Biochemist: Which surface does this minibinder cover on its target, a bacterial ToxN/AbiQ family toxin from a type III toxin-antitoxin system?

Target: MKKWALYPVKYKTKKWRKPLFFCSKEIMRFYTVKNEYIAHLRGVDKNVPENYGGKRPYVGVVIEINGCKYLAPLTSYKPKQDGFKNSPAIMKLHERGNPANKLGMIQLSNMIPVTDDVVVELDLTKEDPKYQRMLQKQLEFIKTQRDEIVDKTTKLYKLVCTDKNPFYVKLSCDFANLETALQEYVRPSDRN

Starting design: MTIEEQLREEFRALFDELEALLERTLEARDAGEGIREVEEDFNDIATGIDQAYADVAEALEAVQ

Structure prediction before any mutation:
């Protein structure tokens, strides 16, 4: 449509529209986060997890909260997770159509604000084949959970930043403080 | 005090205890000074406390 505005087009057809929500599905990709940035965030918030050599996978969970894109860390499957149930803080993962194949979880309470400068997109095709298959199954499931992820992250952000619920404030990353820390990281006051 | 008021007060006490337990758990994690296994173990404990908190909160809403 915008390219059409440069031509003498006097009308819009009712049957032609731009896709509105396909772009939000593109954020559901895997990333790693640069060690220097994680160290910066951990300096102000101990709830930001260790990066363990820059290999911890993250997934895009929100296009925009307060003008920021958010990633959340993945954790490997452990049997103790079988007792975990509903909450805004986590999402358990399994193979689509096969709940017995458990694939760990997203730790939504540890989601962090990022820019493109501090992340590297994971190219799944460059991982070893077994790891690639696991990541593909995780991502396939995550994409079916878009609305639930948005609901959980929205609820969690409100609990921490608006309601200031003492429990979730203590459990979660300090999203507002990390947003400030991100701004300071990309625009340091003194680079000399 | 009514039974309903007493029940609400008991729920509030449970939430306070769960918050205190979470605080002690995270303090123990932080005392491990970034040792991976310690951090992961206490984070898993904190996630379990979150599950209990969410279940109690849901139960209180059902009473209303």
């Amino acid at each position: 449509m915008k390219k059409w505005a440069l031509y003498p087009v006097k009308y819009k057809t009712k049957k032609w529209r731009k896709p509105l929500f396909f772009c939000s599905k593109e954020i559901m990709r895997f990333y790693t986060v640069k060690n220097e940035y994680i160290a910066h965030l951990r300096g102000v918030d101990k709830n930001v997890p260790e990066n363990y050599g820059g290999k911890r996978p993250y997934v895009g969970v929100v296009i925009e909260i307060n003008g920021c894109k958010y990633l959340a860390p993945l954790t490997s499957y452990k049997p103790k997770q079988d007792g975990f149930k509903n909450s805004p803080a986590i999402m358990k993962l399994h193979e689509r159509g096969n709940p017995a194949n458990k694939l760990g979880m997203i730790q939504l309470s540890n989601m962090i604000p990022v820019t493109d400068d501090v992340v590297v997109e994971l190219d799944l095709t460059k991982e070893d084949p077994k790891y690639q298959r696991m990541l593909q199954k995780q991502l396939e499931f995550i994409k079916t959970q878009r609305d639930e992820i948005v609901d959980k992250t929205t609820k969690l952000y409100k609990l921490v930043c608006t309601d200031k619920n003492p429990f979730y404030v203590k459990l979660s990353c300090d999203f507002a403080n990390l947003e400030t820390a991100l701004q300071e990281y990309v625009r340091p006051s003194d680079r000399n | 005090m009514t039974i309903e008021e007493q029940l609400r007060e008991e729920f509030r006490a449970l939430f306070d205890e769960l918050e205190a337990l979470l605080e002690r758990t995270l303090e123990a994690r932080d005392a491990g000074e970034g040792i991976r296994e310690v951090e992961e173990d206490f984070n898993d404990i904190a996630t379990g406390i979150d599950q209990a908190y969410a279940d109690v909160a849901e139960a209180l809403e059902a009473v209303q």

Structural biologist: Its two helices lie across hydrophobic patches around the toxin's F84 and F167, bordered by lysines and polar loops. The structures and all effects on binding are computed, not measured.

Biochemist: What does A to P at position 46 of the binder do?

Structural biologist: A46, in helix 2, only grazes target L171. The edit is predicted to be harmful. Proline makes the same faint contact but probably strains the helix.

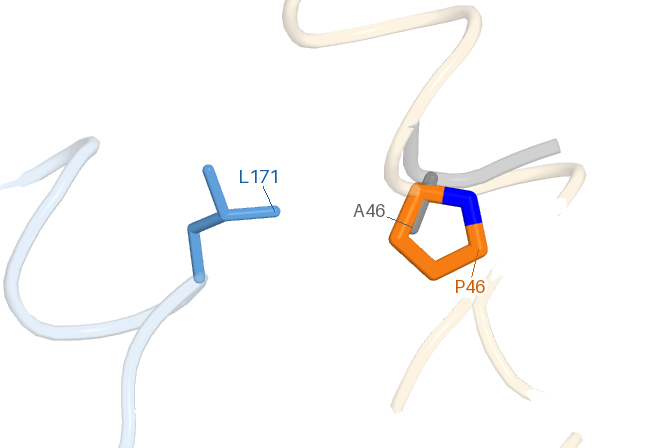
A to P at position 46 near target L171, with the old side chain gray, the new one orange and target residues blue. Here and below, any dashes link polar atoms that lie close in one sampled model; a bond that most other predictions lack is treated as absent in the text.

Biochemist: And R to Y at position 29?

Structural biologist: R29, in helix 1, hydrogen-bonds to target N47. Tyrosine is predicted to be very damaging. No reliable pose emerges, perhaps because the rigid ring cannot reproduce that bond.

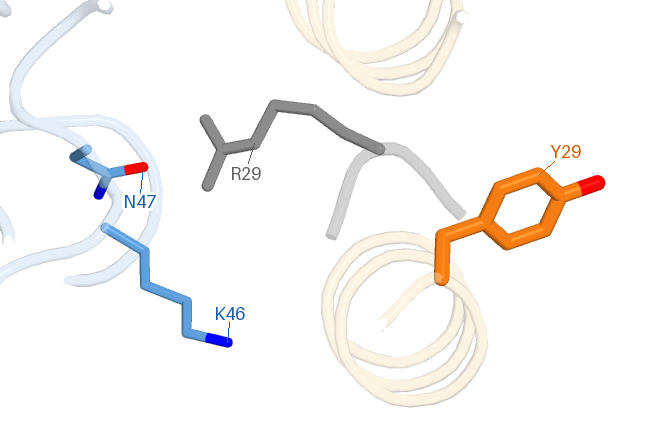
R to Y at position 29, overlaid on the earlier pose, near target K46 and N47.

Biochemist: E to M at position 39?

Structural biologist: E39, in helix 2, forms a salt bridge with target R42 and lies against target E50. This is predicted to impair binding severely. The binder's placement becomes uncertain; a greasy side chain may suit this charged patch poorly.

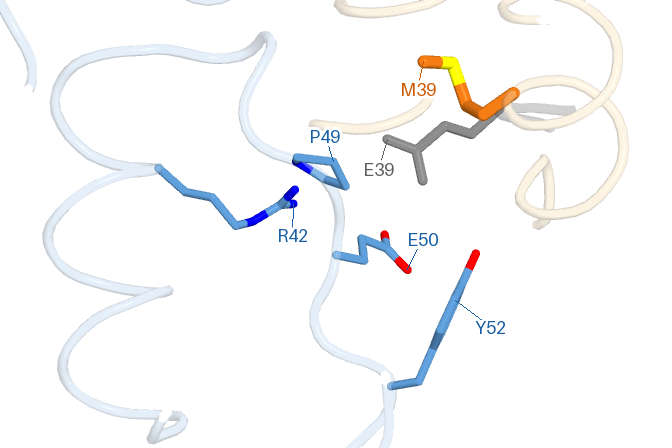
E to M at position 39, with target R42, P49, E50 and Y52.

Biochemist: What about E to K at position 39?

Structural biologist: Replacing that same partner of R42 with lysine is predicted to be tolerated, with no real change. Lysine sits near the like-charged R42 but pairs with target E50, which probably compensates.

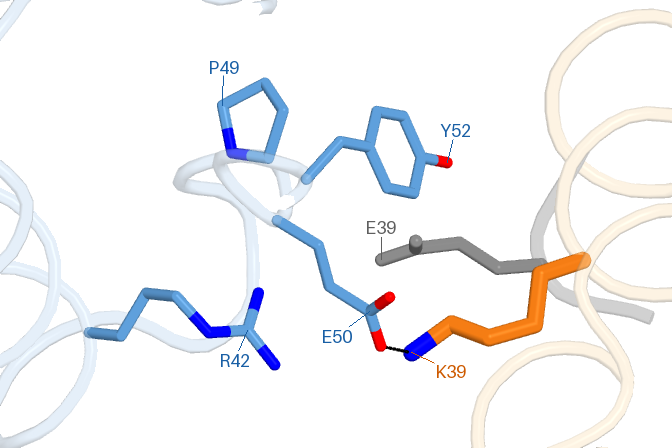
E to K at position 39, with target R42, P49, E50 and Y52.

Biochemist: L to A at position 18?

Structural biologist: L18, in helix 1, just brushes target F167. Alanine is predicted to be very harmful. No convincing complex forms, possibly because leucine supports the binder's own fold.

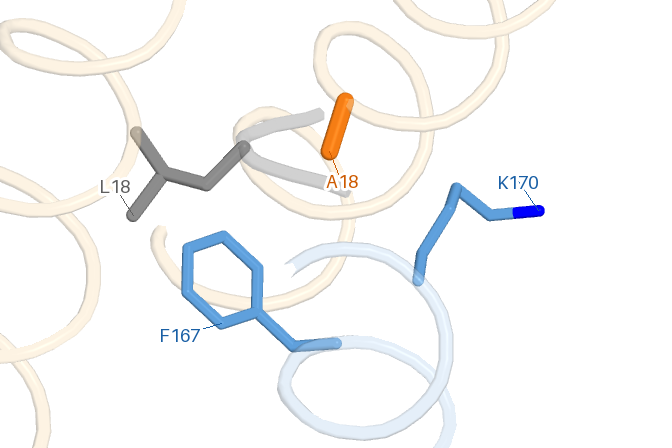
L to A at position 18, overlaid on the earlier pose, near target F167 and K170.

Biochemist: F to T at position 15?

Structural biologist: F15, in helix 1, has no lasting target contact. The edit is predicted to improve binding, and this variant becomes the working design. Threonine makes no lasting contact either, so the effect is presumably indirect. Binder E33 replaces E39 in pairing with target R42, binder R36's backbone bonds to target Y52, and binder D44 loses its bridge to target K80.

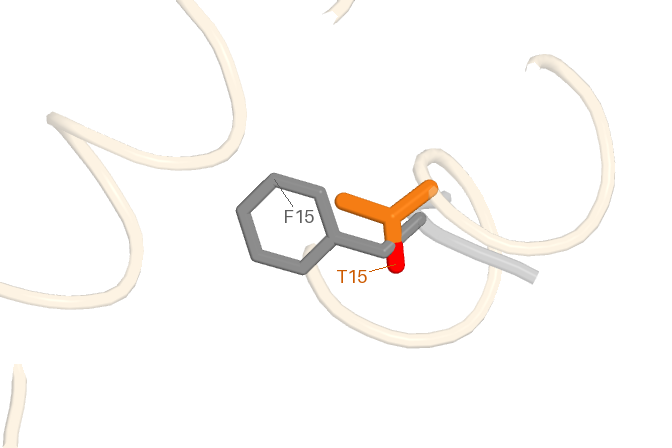
F to T at position 15, with no target residue close enough to draw.

Biochemist: L to M at position 22?

Structural biologist: L22, in helix 1, nestles against target F167, K170 and L171. Methionine is predicted to be damaging. It loses the K170 contact, suggesting that branched leucine fits better.

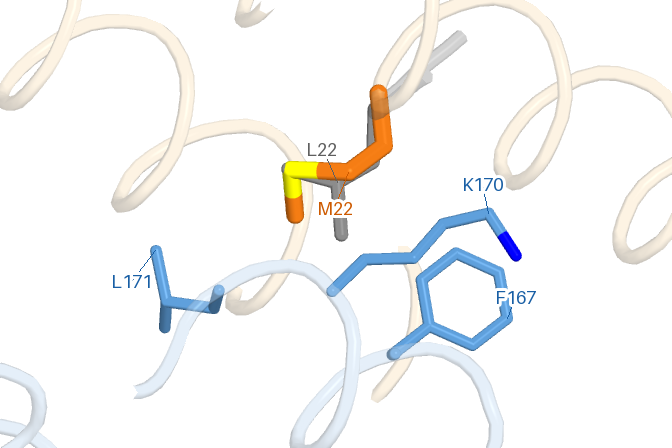
L to M at position 22, with target F167, K170 and L171.

Biochemist: Q to Y at position 51?

Structural biologist: Q51, in helix 2, rests on target F84 and K85 and hydrogen-bonds to K85's backbone. The edit is predicted to impair binding. Tyrosine keeps the packing but drops the bond, a likely cause, although contacts also shift elsewhere.

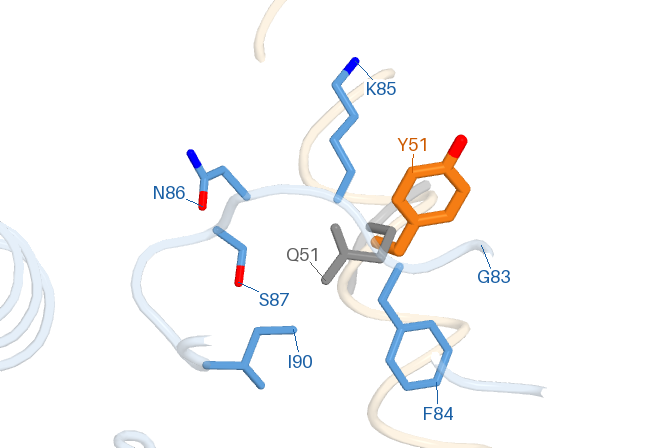
Q to Y at position 51, near target F84, K85 and S87.

Biochemist: E to N at position 33?

Structural biologist: E33, in the binder's loop, pairs with target R42 near the like-charged target E50. Asparagine is predicted to be harmless, but is not kept. It has no stable contact, so losing attraction and repulsion together may even out.

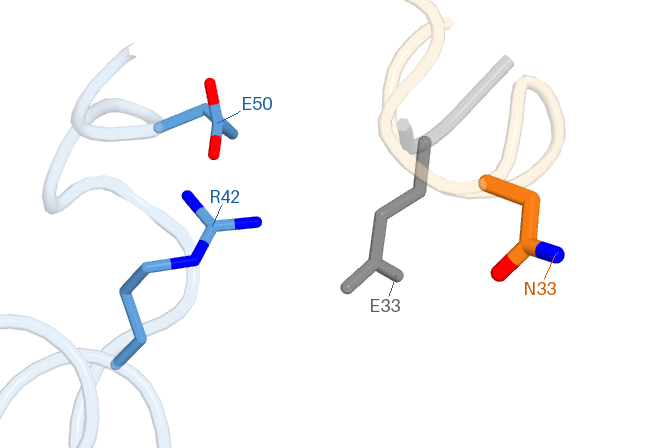
E to N at position 33, with target R42 and E50.

Biochemist: Q to N at position 51?

Structural biologist: This shortens the glutamine touching target F84 and K85. It is predicted to be tolerated without gain, so glutamine stays. Asparagine retains the packing and backbone bond, supporting the idea that this bond matters.

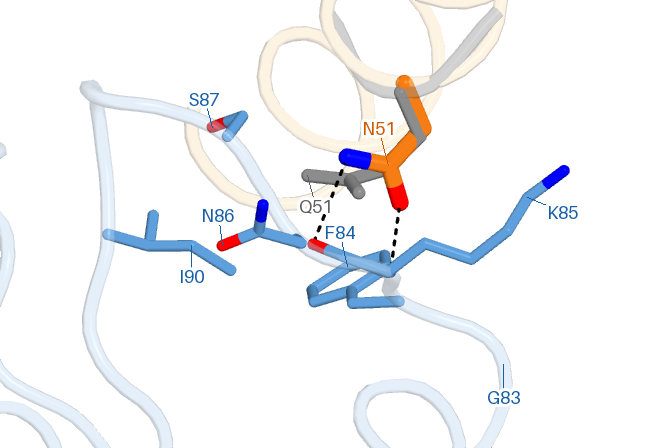
Q to N at position 51, near target F84, K85 and S87.

Biochemist: D to E at position 50?

Structural biologist: Binder D50, in helix 2, hydrogen-bonds to target S87 and Y168 and touches F167, Y168 and L171. Glutamate is predicted to be advantageous and joins the working design. It keeps those contacts and reaches target A89, probably through its extra length. Binder E23 also gains a salt bridge to target K170, and binder Q51 a bond to S87.

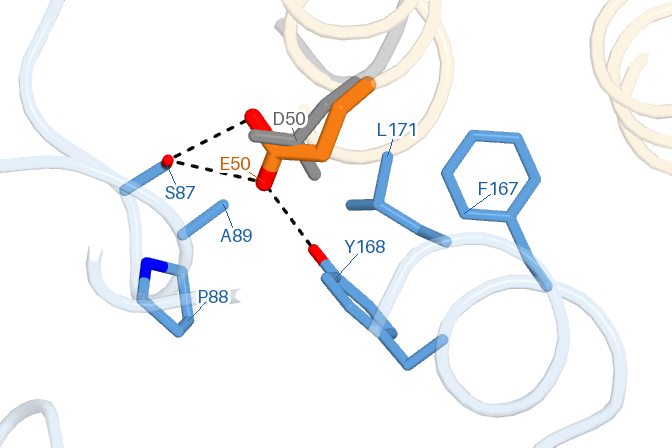
D to E at position 50, near target S87, A89, F167, Y168 and L171.

Biochemist: E to K at position 40?

Structural biologist: E40, in helix 2, now only skims target K78. Reversing its charge is predicted to be harmful. Lysine lightly touches target Y52, S76 and K78, and two polar links disappear elsewhere. Repulsion from K78 may contribute.

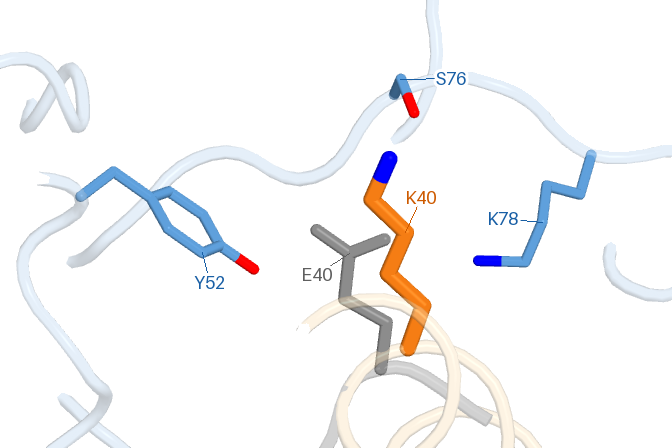
E to K at position 40, with target Y52, S76 and K78.

Biochemist: L to Y at position 26?

Structural biologist: L26, in helix 1, leans on target K170. The edit is predicted to be neutral, so leucine remains. Tyrosine instead meets target N47 and L171, bonding to the latter's backbone, while binder Q51 loses its bond to target S87. These changes plausibly cancel.

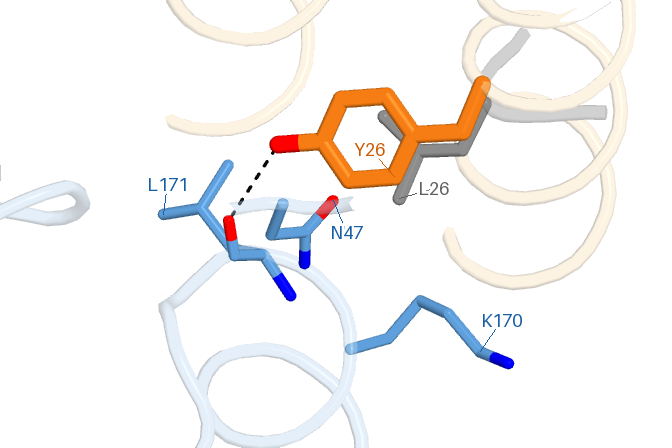
L to Y at position 26, with target N47, K170 and L171.

Biochemist: D to K at position 44?

Structural biologist: D44, in helix 2, forms a salt bridge with target K78 and lies against K80. Lysine is predicted to be severely damaging. No dependable pose remains, probably because it adds positive charge beside two target lysines.

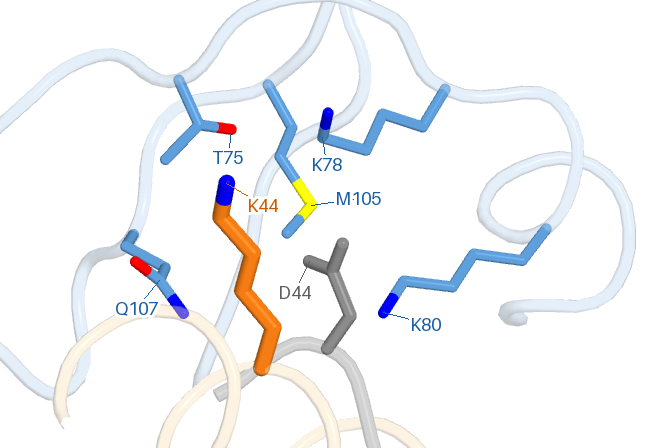
D to K at position 44, near target K78, K80 and M105.

Biochemist: And D to L at position 44?

Structural biologist: This removes the same aspartate beside target K78 and K80. It is predicted to be helpful, and the working design takes it up. Leucine packs against both lysines and target F84. Contact with their hydrocarbon stems and the ring apparently outweighs the lost salt bridges, including one from binder D41 to K80.

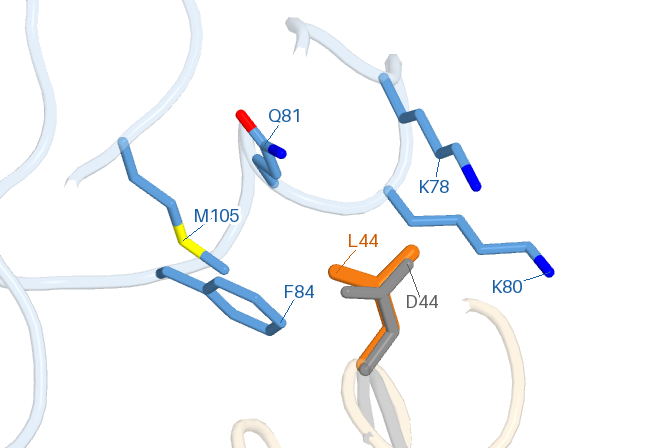
D to L at position 44, near target K78, K80 and F84.

Biochemist: Which design is best overall?

Structural biologist: The one combining F to T at position 15, D to E at position 50 and D to L at position 44. Together, these are predicted to improve binding greatly over the start.

Final design: MTIEEQLREEFRALTDELEALLERTLEARDAGEGIREVEEDFNLIATGIEQAYADVAEALEAVQ

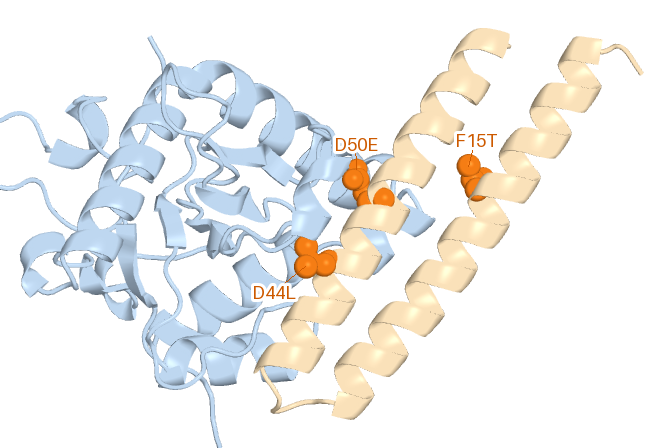
The final complex, with the target pale blue, the binder pale orange and side chains that differ from the start as orange spheres.

Biochemist: So what does this target want from a binder?

Structural biologist: The predictions favor hydrophobic packing flanked by hydrogen bonds. That means leucine at binder position 22 against target F167, K170 and L171, and leucine at 44 against target K78, K80 and F84. They favor glutamate at 50 for target S87 and Y168, an amide at 51 for target K85's backbone, and arginine at 29 for target N47. Binder position 39 accepts either charge, while leucine at 18 and threonine at 15 seem to help indirectly.

They disfavor lysine at binder positions 40 and 44, near the target's own lysines, along with proline at 46, alanine at 18, methionine at 22 or 39, and tyrosine at 29 or 51.